An antibody Fv modelled against a putative pterin-4-alpha-carbinolamine dehydratase

The starting design is an antibody Fv that sits across several strands and neighbouring loops of its target, a putative pterin-4-alpha-carbinolamine dehydratase from Pseudomonadota. All structures and binding effects described here are a prediction model's estimates, and none has been measured.

Target sequence: MSDRLQGEARKDALAELENWQEVSGRDAITRSLRFADFNAAFGFMSRVALKAEQMGHHPEWFNVFNRVDITLSTHDAGGLTALDVKLAKFIDSLA

Starting design: VH: QVQLQQSGAELVRPGTSVKVSCKASGYTFKNYWMQWIKQRPGQGLEWIGVIQPGDGNIDYNANFKGKATLTADKSSSIVYMQLSSLTSDDSAVYFCARGKEPIPEAIAYWGQGTTLTVSS VL: DVVMTQTPLSLPVSLGDQASISCSSSQSVPRSKGDSMLHWYLQKPGQSPKLLIYKASNRASGVPDRFSGSGSGTYFTLKISRVEAEDLGVYFCSQELYEPVTFGGGTKLEIK

Folding the sequences together gives this model.
Amino acid sequence: MSDRLQGEARKDALAELENWQEVSGRDAITRSLRFADFNAAFGFMSRVALKAEQMGHHPEWFNVFNRVDITLSTHDAGGLTALDVKLAKFIDSLA
Amino acid sequence: QVQLQQSGAELVRPGTSVKVSCKASGYTFKNYWMQWIKQRPGQGLEWIGVIQPGDGNIDYNANFKGKATLTADKSSSIVYMQLSSLTSDDSAVYFCARGKEPIPEAIAYWGQGTTLTVSS
Amino acid sequence: DVVMTQTPLSLPVSLGDQASISCSSSQSVPRSKGDSMLHWYLQKPGQSPKLLIYKASNRASGVPDRFSGSGSGTYFTLKISRVEAEDLGVYFCSQELYEPVTFGGGTKLEIK
């Protein structure tokens, strides 16, 4: 079982993720991004995909043209874990 | 409770510019996208564009590129929409609006609207 | 752009009648399985639009249960089981998956 973030550890982790928002009714975080065009959006997604595969931890995401919506949660833990925070920070470094 | 308070009605001449404000309260301003919608009588509703005040992401309806400019001031919790090179086609009610969720989704909260009249 | 077509444009009713409004989209608007990004709004005279139904069938907070939405793919319906005076106004559907967000032309619900 991955360690689900709870209590003060969860608050501290989320405080570091200024551009991510909690999902209503689910222990997950989300961010929506716009790019200049599809090439820019796909390039961003490709870089995220490579990091996600290295981590063995993958986002839930949706793309249409220049829009990318990303949701992070750890299904086996039923909520957010350190893996979600790590991937969120990596995504922020690219955006 | 979420409130979006827009600036008052404007009567302006063709060829000028106008800046409409939308003051947000009752939620964390930087966490939600703010949208703008135009309503002309008999023309229905047109989406103008959207801005995320937290990270500065913006997107526009192609029909409003060069016409509308969206900006946000996080310190005052105000979103602005500037309309340039005004014509009678710009006469409408303009709404700022916020979605139900932090990512754009159903538009749950609407400002009261700002009536713009462009008269020669 | 996704074109939203509403029918009828005007819907005269007597109070207590059932009302039905249709909305079709030029392309499907699913975000995920079972979730259509199709929403319904009511605008009363002199007021801003108000969200009634989101994701085809979910009632927004404070919306009475006489309102129901259904549909999938490209065809959606809003039903009012027993029309009340407060329900009169213009109804809009919207798709909010693709940008630009697009709206139907509106259906005016009015007394016969």

Residues are numbered sequentially along each chain, not by an antibody numbering scheme. The heavy chain covers the target strand from Thr30 to Arg34 and reaches loop residues Glu18, Gln21 and Ser24. The light chain lies against target Phe62 and Val64. Salt bridges join heavy-chain Asp55 to target Arg31, light-chain Arg31 to target Asp69, and light-chain Glu99 to target Arg34. Each trial alters the incumbent, the best design so far, and is compared with it.

Trial 1. Changing heavy-chain asparagine 57 to tryptophan, in CDR-H2, is expected to reduce affinity sharply. Asn57 rests against target Arg34 and hydrogen-bonds to its backbone, whereas the variant has no reliable placement on the target. The large indole probably cannot fit beside the strand or reproduce the amide's bonding.

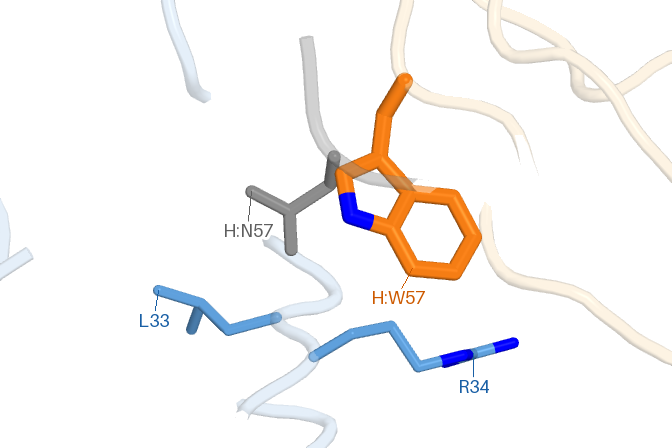
Heavy-chain asparagine 57 to tryptophan near target Leu33 and Arg34, with the old side chain in gray, the new one in orange and target residues in blue. These views use one predicted model apiece and draw its polar contacts as dashes; the discussion ignores those that don't recur across predictions.

Trial 2. With light-chain leucine 97 changed to arginine in CDR-L3, the design comes out far behind in the prediction. Leu97 makes a nonpolar contact with target Phe62, and the model finds no convincing complex once it is replaced. A long, charged side chain is plausibly a poor match for this hydrophobic patch.

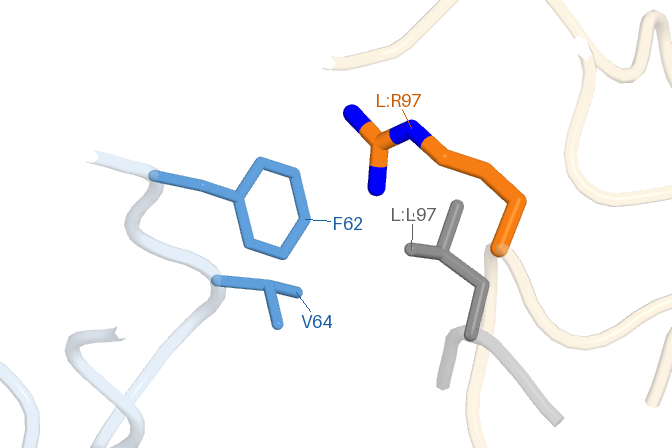
Light-chain leucine 97 to arginine, with target Phe62 and Val64.

Trial 3. For light-chain leucine 97 to phenylalanine, predicted affinity is lower. The new ring still touches target Phe62, but light-chain Arg31 stops packing against target Phe62 and Asp69, keeping its salt bridge while moving away from the like charge of target Arg67. Hydrophobic character seems to preserve the pose, although the larger ring may disturb its neighbours.

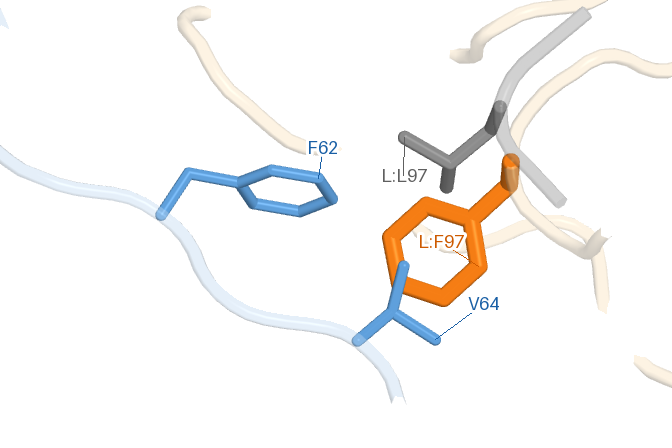
Light-chain leucine 97 to phenylalanine, beside target Phe62 and Val64.

Trial 4. Heavy-chain proline 102 to arginine, in CDR-H3, gives a much lower predicted affinity. Pro102 lies against target Gln21, while the arginine variant cannot be positioned with confidence. Proline restricts the backbone, so replacing it may loosen the loop as well as remove a compact contact.

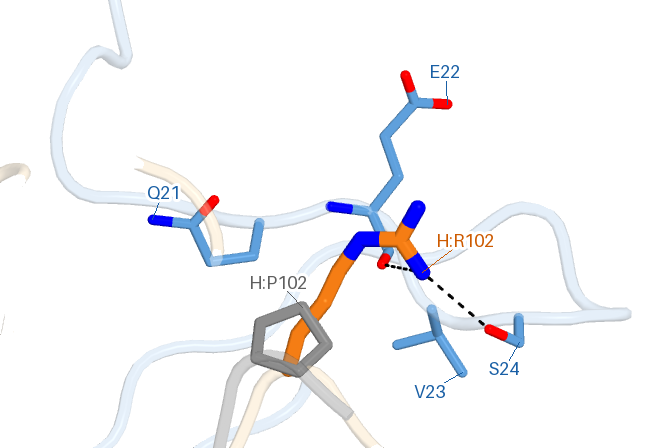
Heavy-chain proline 102 to arginine, with target Gln21, Glu22, Val23 and Ser24.

Trial 5. The change of heavy-chain isoleucine 103 to glutamate comes out behind in the prediction. From CDR-H3, Ile103 packs across target Thr30, Ser32 and Asp69; with glutamate, the binding arrangement is uncertain. A carboxylate here would probably be partly shielded from water and repelled by target Asp69.

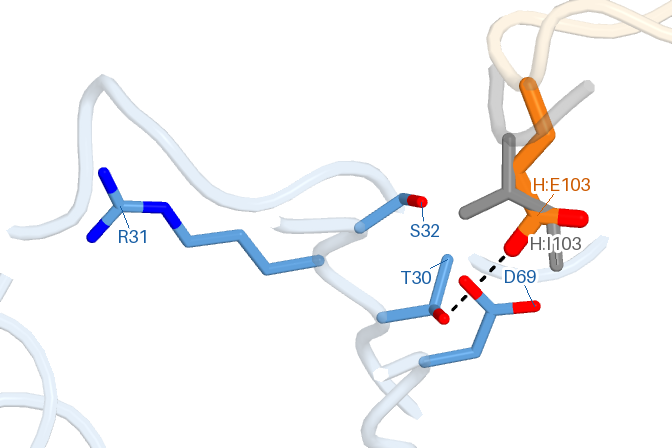
Heavy-chain isoleucine 103 to glutamate, among target Thr30, Arg31, Ser32 and Asp69.

Trial 6. Shortening heavy-chain isoleucine 103 to valine is expected to reduce affinity. Valine keeps the contacts with target Thr30 and Ser32 but no longer reaches Asp69. CDR-L1 also rearranges: light-chain Arg31 gives up its packing on target Phe62 and Asp69, light-chain Ser32 meets Phe62, and light-chain Lys33 forms a salt bridge with Asp69 while replacing Arg31 near target Arg67. The site appears to need isoleucine's full nonpolar reach.

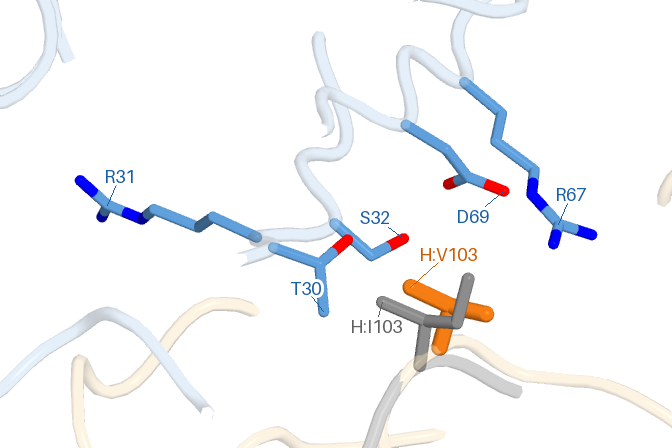
Heavy-chain isoleucine 103 to valine, with target Thr30, Arg31, Ser32, Arg67 and Asp69.

Trial 7. Predicted affinity is far lower after changing heavy-chain glutamate 101 to histidine. This CDR-H3 glutamate hydrogen-bonds to target Ser24, and the variant yields no dependable pose. Histidine can also form hydrogen bonds, but it may lack the reach or charge that suits the serine hydroxyl.

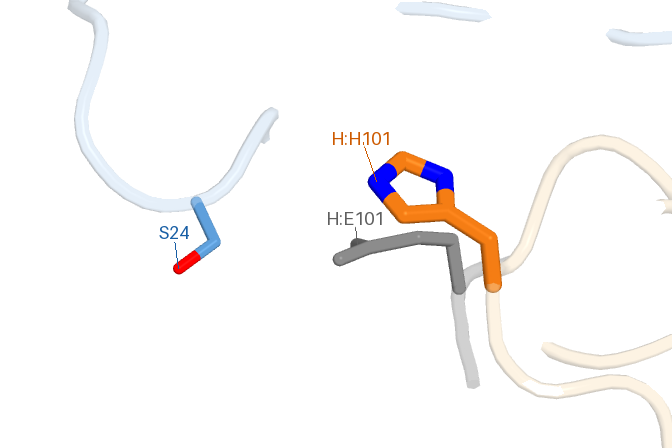
Heavy-chain glutamate 101 to histidine, near target Ser24.

Trial 8. Heavy-chain tryptophan 33 to tyrosine, in CDR-H1, puts the design far behind in the prediction. Trp33 lies over target Ser32 and Arg34, but with tyrosine the model does not settle on a complex. Aromatic character alone seems insufficient, perhaps because the broader indole is needed to cover this strand.

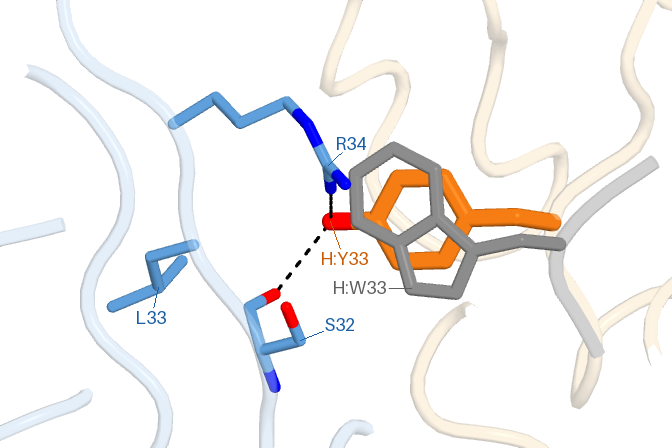
Heavy-chain tryptophan 33 to tyrosine, with target Ser32, Leu33 and Arg34.

Trial 9. A large drop in affinity is expected from heavy-chain asparagine 31 to phenylalanine. In CDR-H1, Asn31 both touches and hydrogen-bonds to target Gln21, whereas the variant's position is unresolved. The phenyl ring cannot supply that bond and may be too bulky for the polar loop.

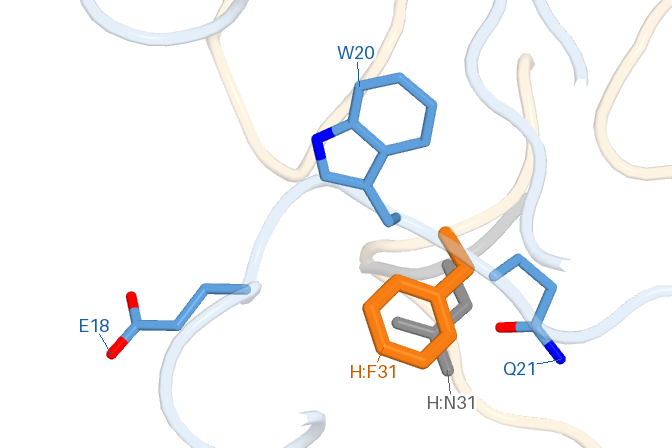
Heavy-chain asparagine 31 to phenylalanine, near target Glu18, Trp20 and Gln21.

Trial 10. Heavy-chain asparagine 31 to leucine also comes out far behind in the prediction. Again no trustworthy pose emerges. Leucine is close to asparagine in size, which suggests that losing the polar partner for target Gln21 matters more than added bulk.

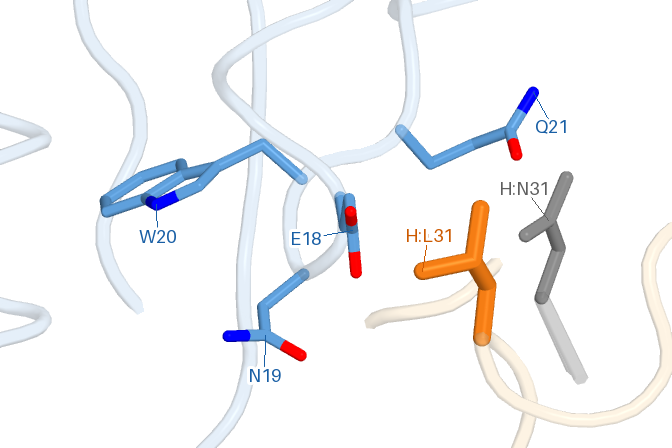
Heavy-chain asparagine 31 to leucine, with target Glu18, Asn19, Trp20 and Gln21.

Trial 11. Changing heavy-chain glutamate 101 to tyrosine is expected to reduce affinity greatly. The variant has no secure placement, so nothing can be identified that replaces the bond to target Ser24. Together with histidine, this suggests that a rigid ring substitutes poorly for the flexible, negatively charged side chain.

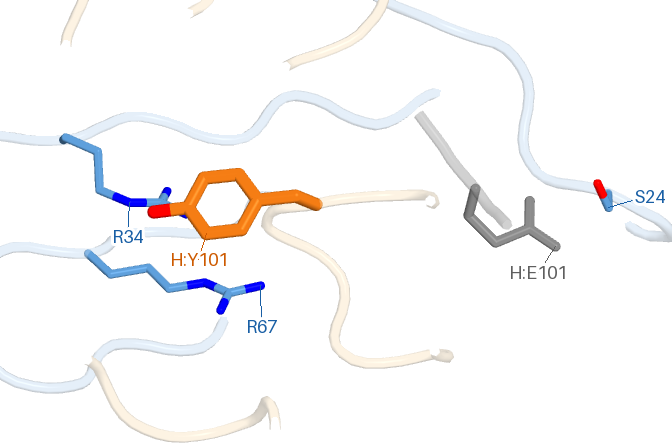
Heavy-chain glutamate 101 to tyrosine, with the variant laid onto the earlier design's pose beside target Ser24, Arg34 and Arg67.

Trial 12. When heavy-chain proline 102 is changed to leucine, predicted affinity is much lower. Leucine could in principle pack against target Gln21 as proline does, yet the modelled complex is unreliable. Since charged and nonpolar replacements both fare badly, proline's compact shape or backbone restraint is the likely requirement.

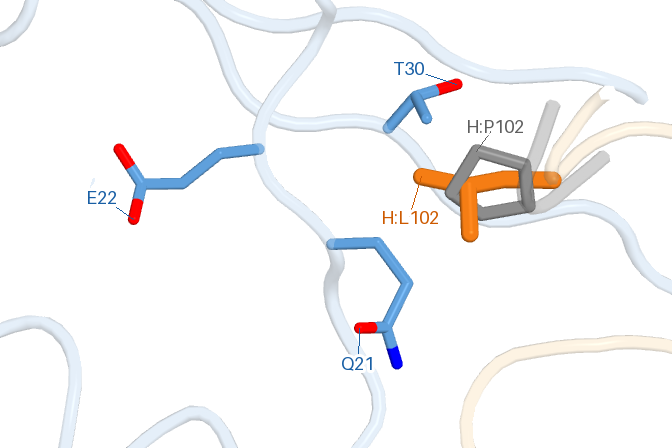
Heavy-chain proline 102 to leucine, with target Gln21, Glu22 and Thr30.

Trial 13. Lengthening heavy-chain asparagine 57 to glutamine is expected to enhance affinity. Gln57 keeps the hydrogen bond to the backbone of target Arg34, adds one to the backbone of Ser32, and packs against Leu33 instead of Arg34. Elsewhere, light-chain Arg31 loses its packing on target Asp69. The extra methylene probably lets the amide, which both donates and accepts hydrogen bonds, pair more fully with the strand than asparagine or tryptophan can. This variant becomes the incumbent.

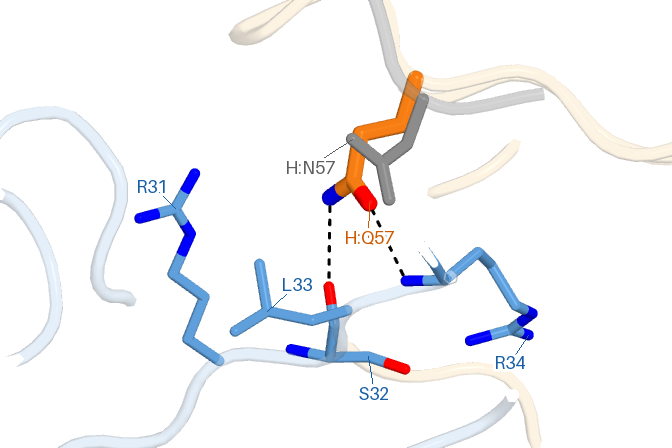
Heavy-chain asparagine 57 to glutamine, along target Arg31, Ser32, Leu33 and Arg34.

Trial 14. Light-chain serine 32 to asparagine, in CDR-L1, leaves predicted affinity essentially unchanged. Serine in the incumbent and asparagine in the variant both touch target Phe62, and light-chain Arg31 regains its packing on target Asp69. Either small polar residue seems acceptable, and the change is not carried forward.

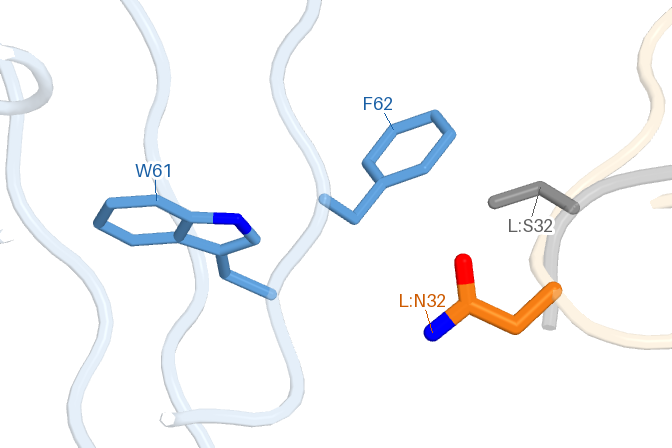
Light-chain serine 32 to asparagine, beside target Trp61 and Phe62.

Trial 15. With light-chain glycine 34 changed to aspartate, the design comes out ahead in the prediction. Neither residue makes a lasting contact with the target from this CDR-L1 position. Light-chain Arg31 packs on target Asp69 again, but that also happens in trial 14 without benefit, so the contacts do not explain the result. Aspartate may steady the loop by restricting its backbone or offsetting nearby positive charges. The change joins heavy-chain Gln57 in the incumbent.

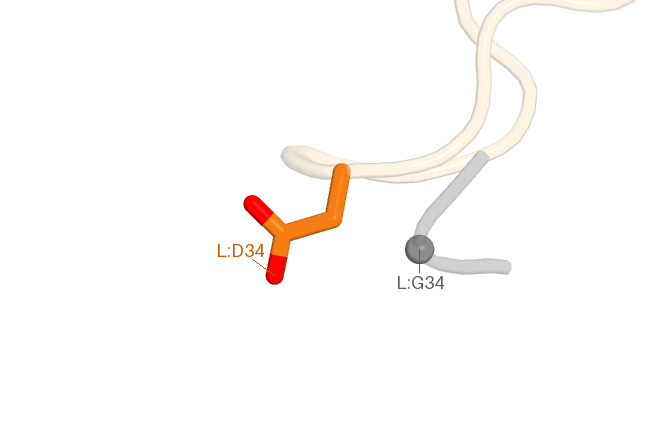
Light-chain glycine 34 to aspartate, with the old binder laid onto the new pose and no target residue close enough to be drawn.

Trial 16. Heavy-chain asparagine 31 to serine comes out about level in the prediction. Serine preserves both the hydrogen bond and the packing with target Gln21. Set against phenylalanine and leucine, this supports a need for a small polar group rather than for asparagine specifically. The incumbent keeps Asn31.

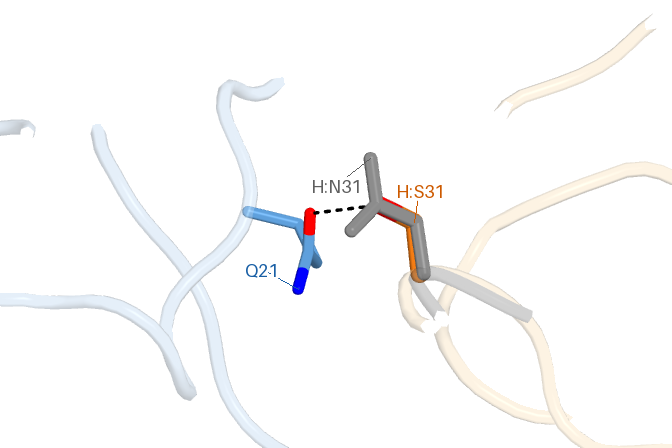
Heavy-chain asparagine 31 to serine, next to target Gln21.

The best design overall carries heavy-chain asparagine 57 to glutamine and light-chain glycine 34 to aspartate. Its interface is modelled with confidence, and its predicted affinity is much higher than that of the starting design.

Final design: VH: QVQLQQSGAELVRPGTSVKVSCKASGYTFKNYWMQWIKQRPGQGLEWIGVIQPGDGQIDYNANFKGKATLTADKSSSIVYMQLSSLTSDDSAVYFCARGKEPIPEAIAYWGQGTTLTVSS VL: DVVMTQTPLSLPVSLGDQASISCSSSQSVPRSKDDSMLHWYLQKPGQSPKLLIYKASNRASGVPDRFSGSGSGTYFTLKISRVEAEDLGVYFCSQELYEPVTFGGGTKLEIK

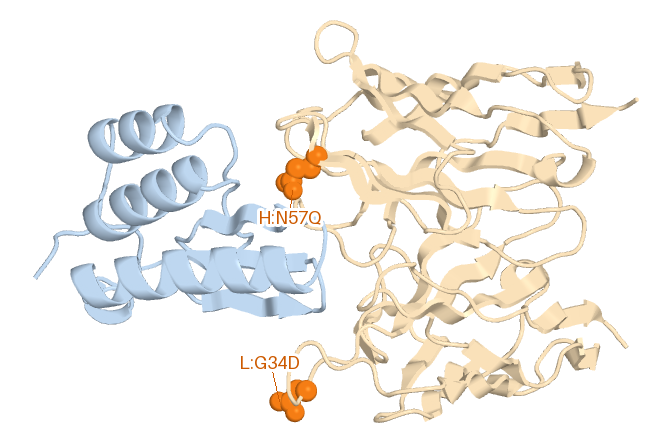
The whole final complex, with the target in pale blue, the binder in pale orange and the side chains that differ from the start as orange spheres.

Against this target, the predictions favor a binder that closely follows the strand from Thr30 to Arg34. That means glutamine at heavy-chain 57 to bond with the backbone, a broad tryptophan at heavy-chain 33, and a full-length isoleucine at heavy-chain 103. Along the target's polar loop, they favor asparagine or serine at heavy-chain 31 and proline at heavy-chain 102 against Gln21, with glutamate at heavy-chain 101 for Ser24. Target Phe62 is best served, among the residues tried, by leucine at light-chain 97, while aspartate at light-chain 34 appears to help indirectly. The salt bridges to target Arg31, Arg34 and Asp69 persist in the final model, although no trial changes their partners.

The predictions argue against charge at the nonpolar contacts of heavy-chain 103 and light-chain 97, hydrophobic residues at heavy-chain 31, and rings at heavy-chain 57 or 101. They also disfavor replacing heavy-chain Pro102, shrinking heavy-chain Trp33 or Ile103, and enlarging light-chain Leu97.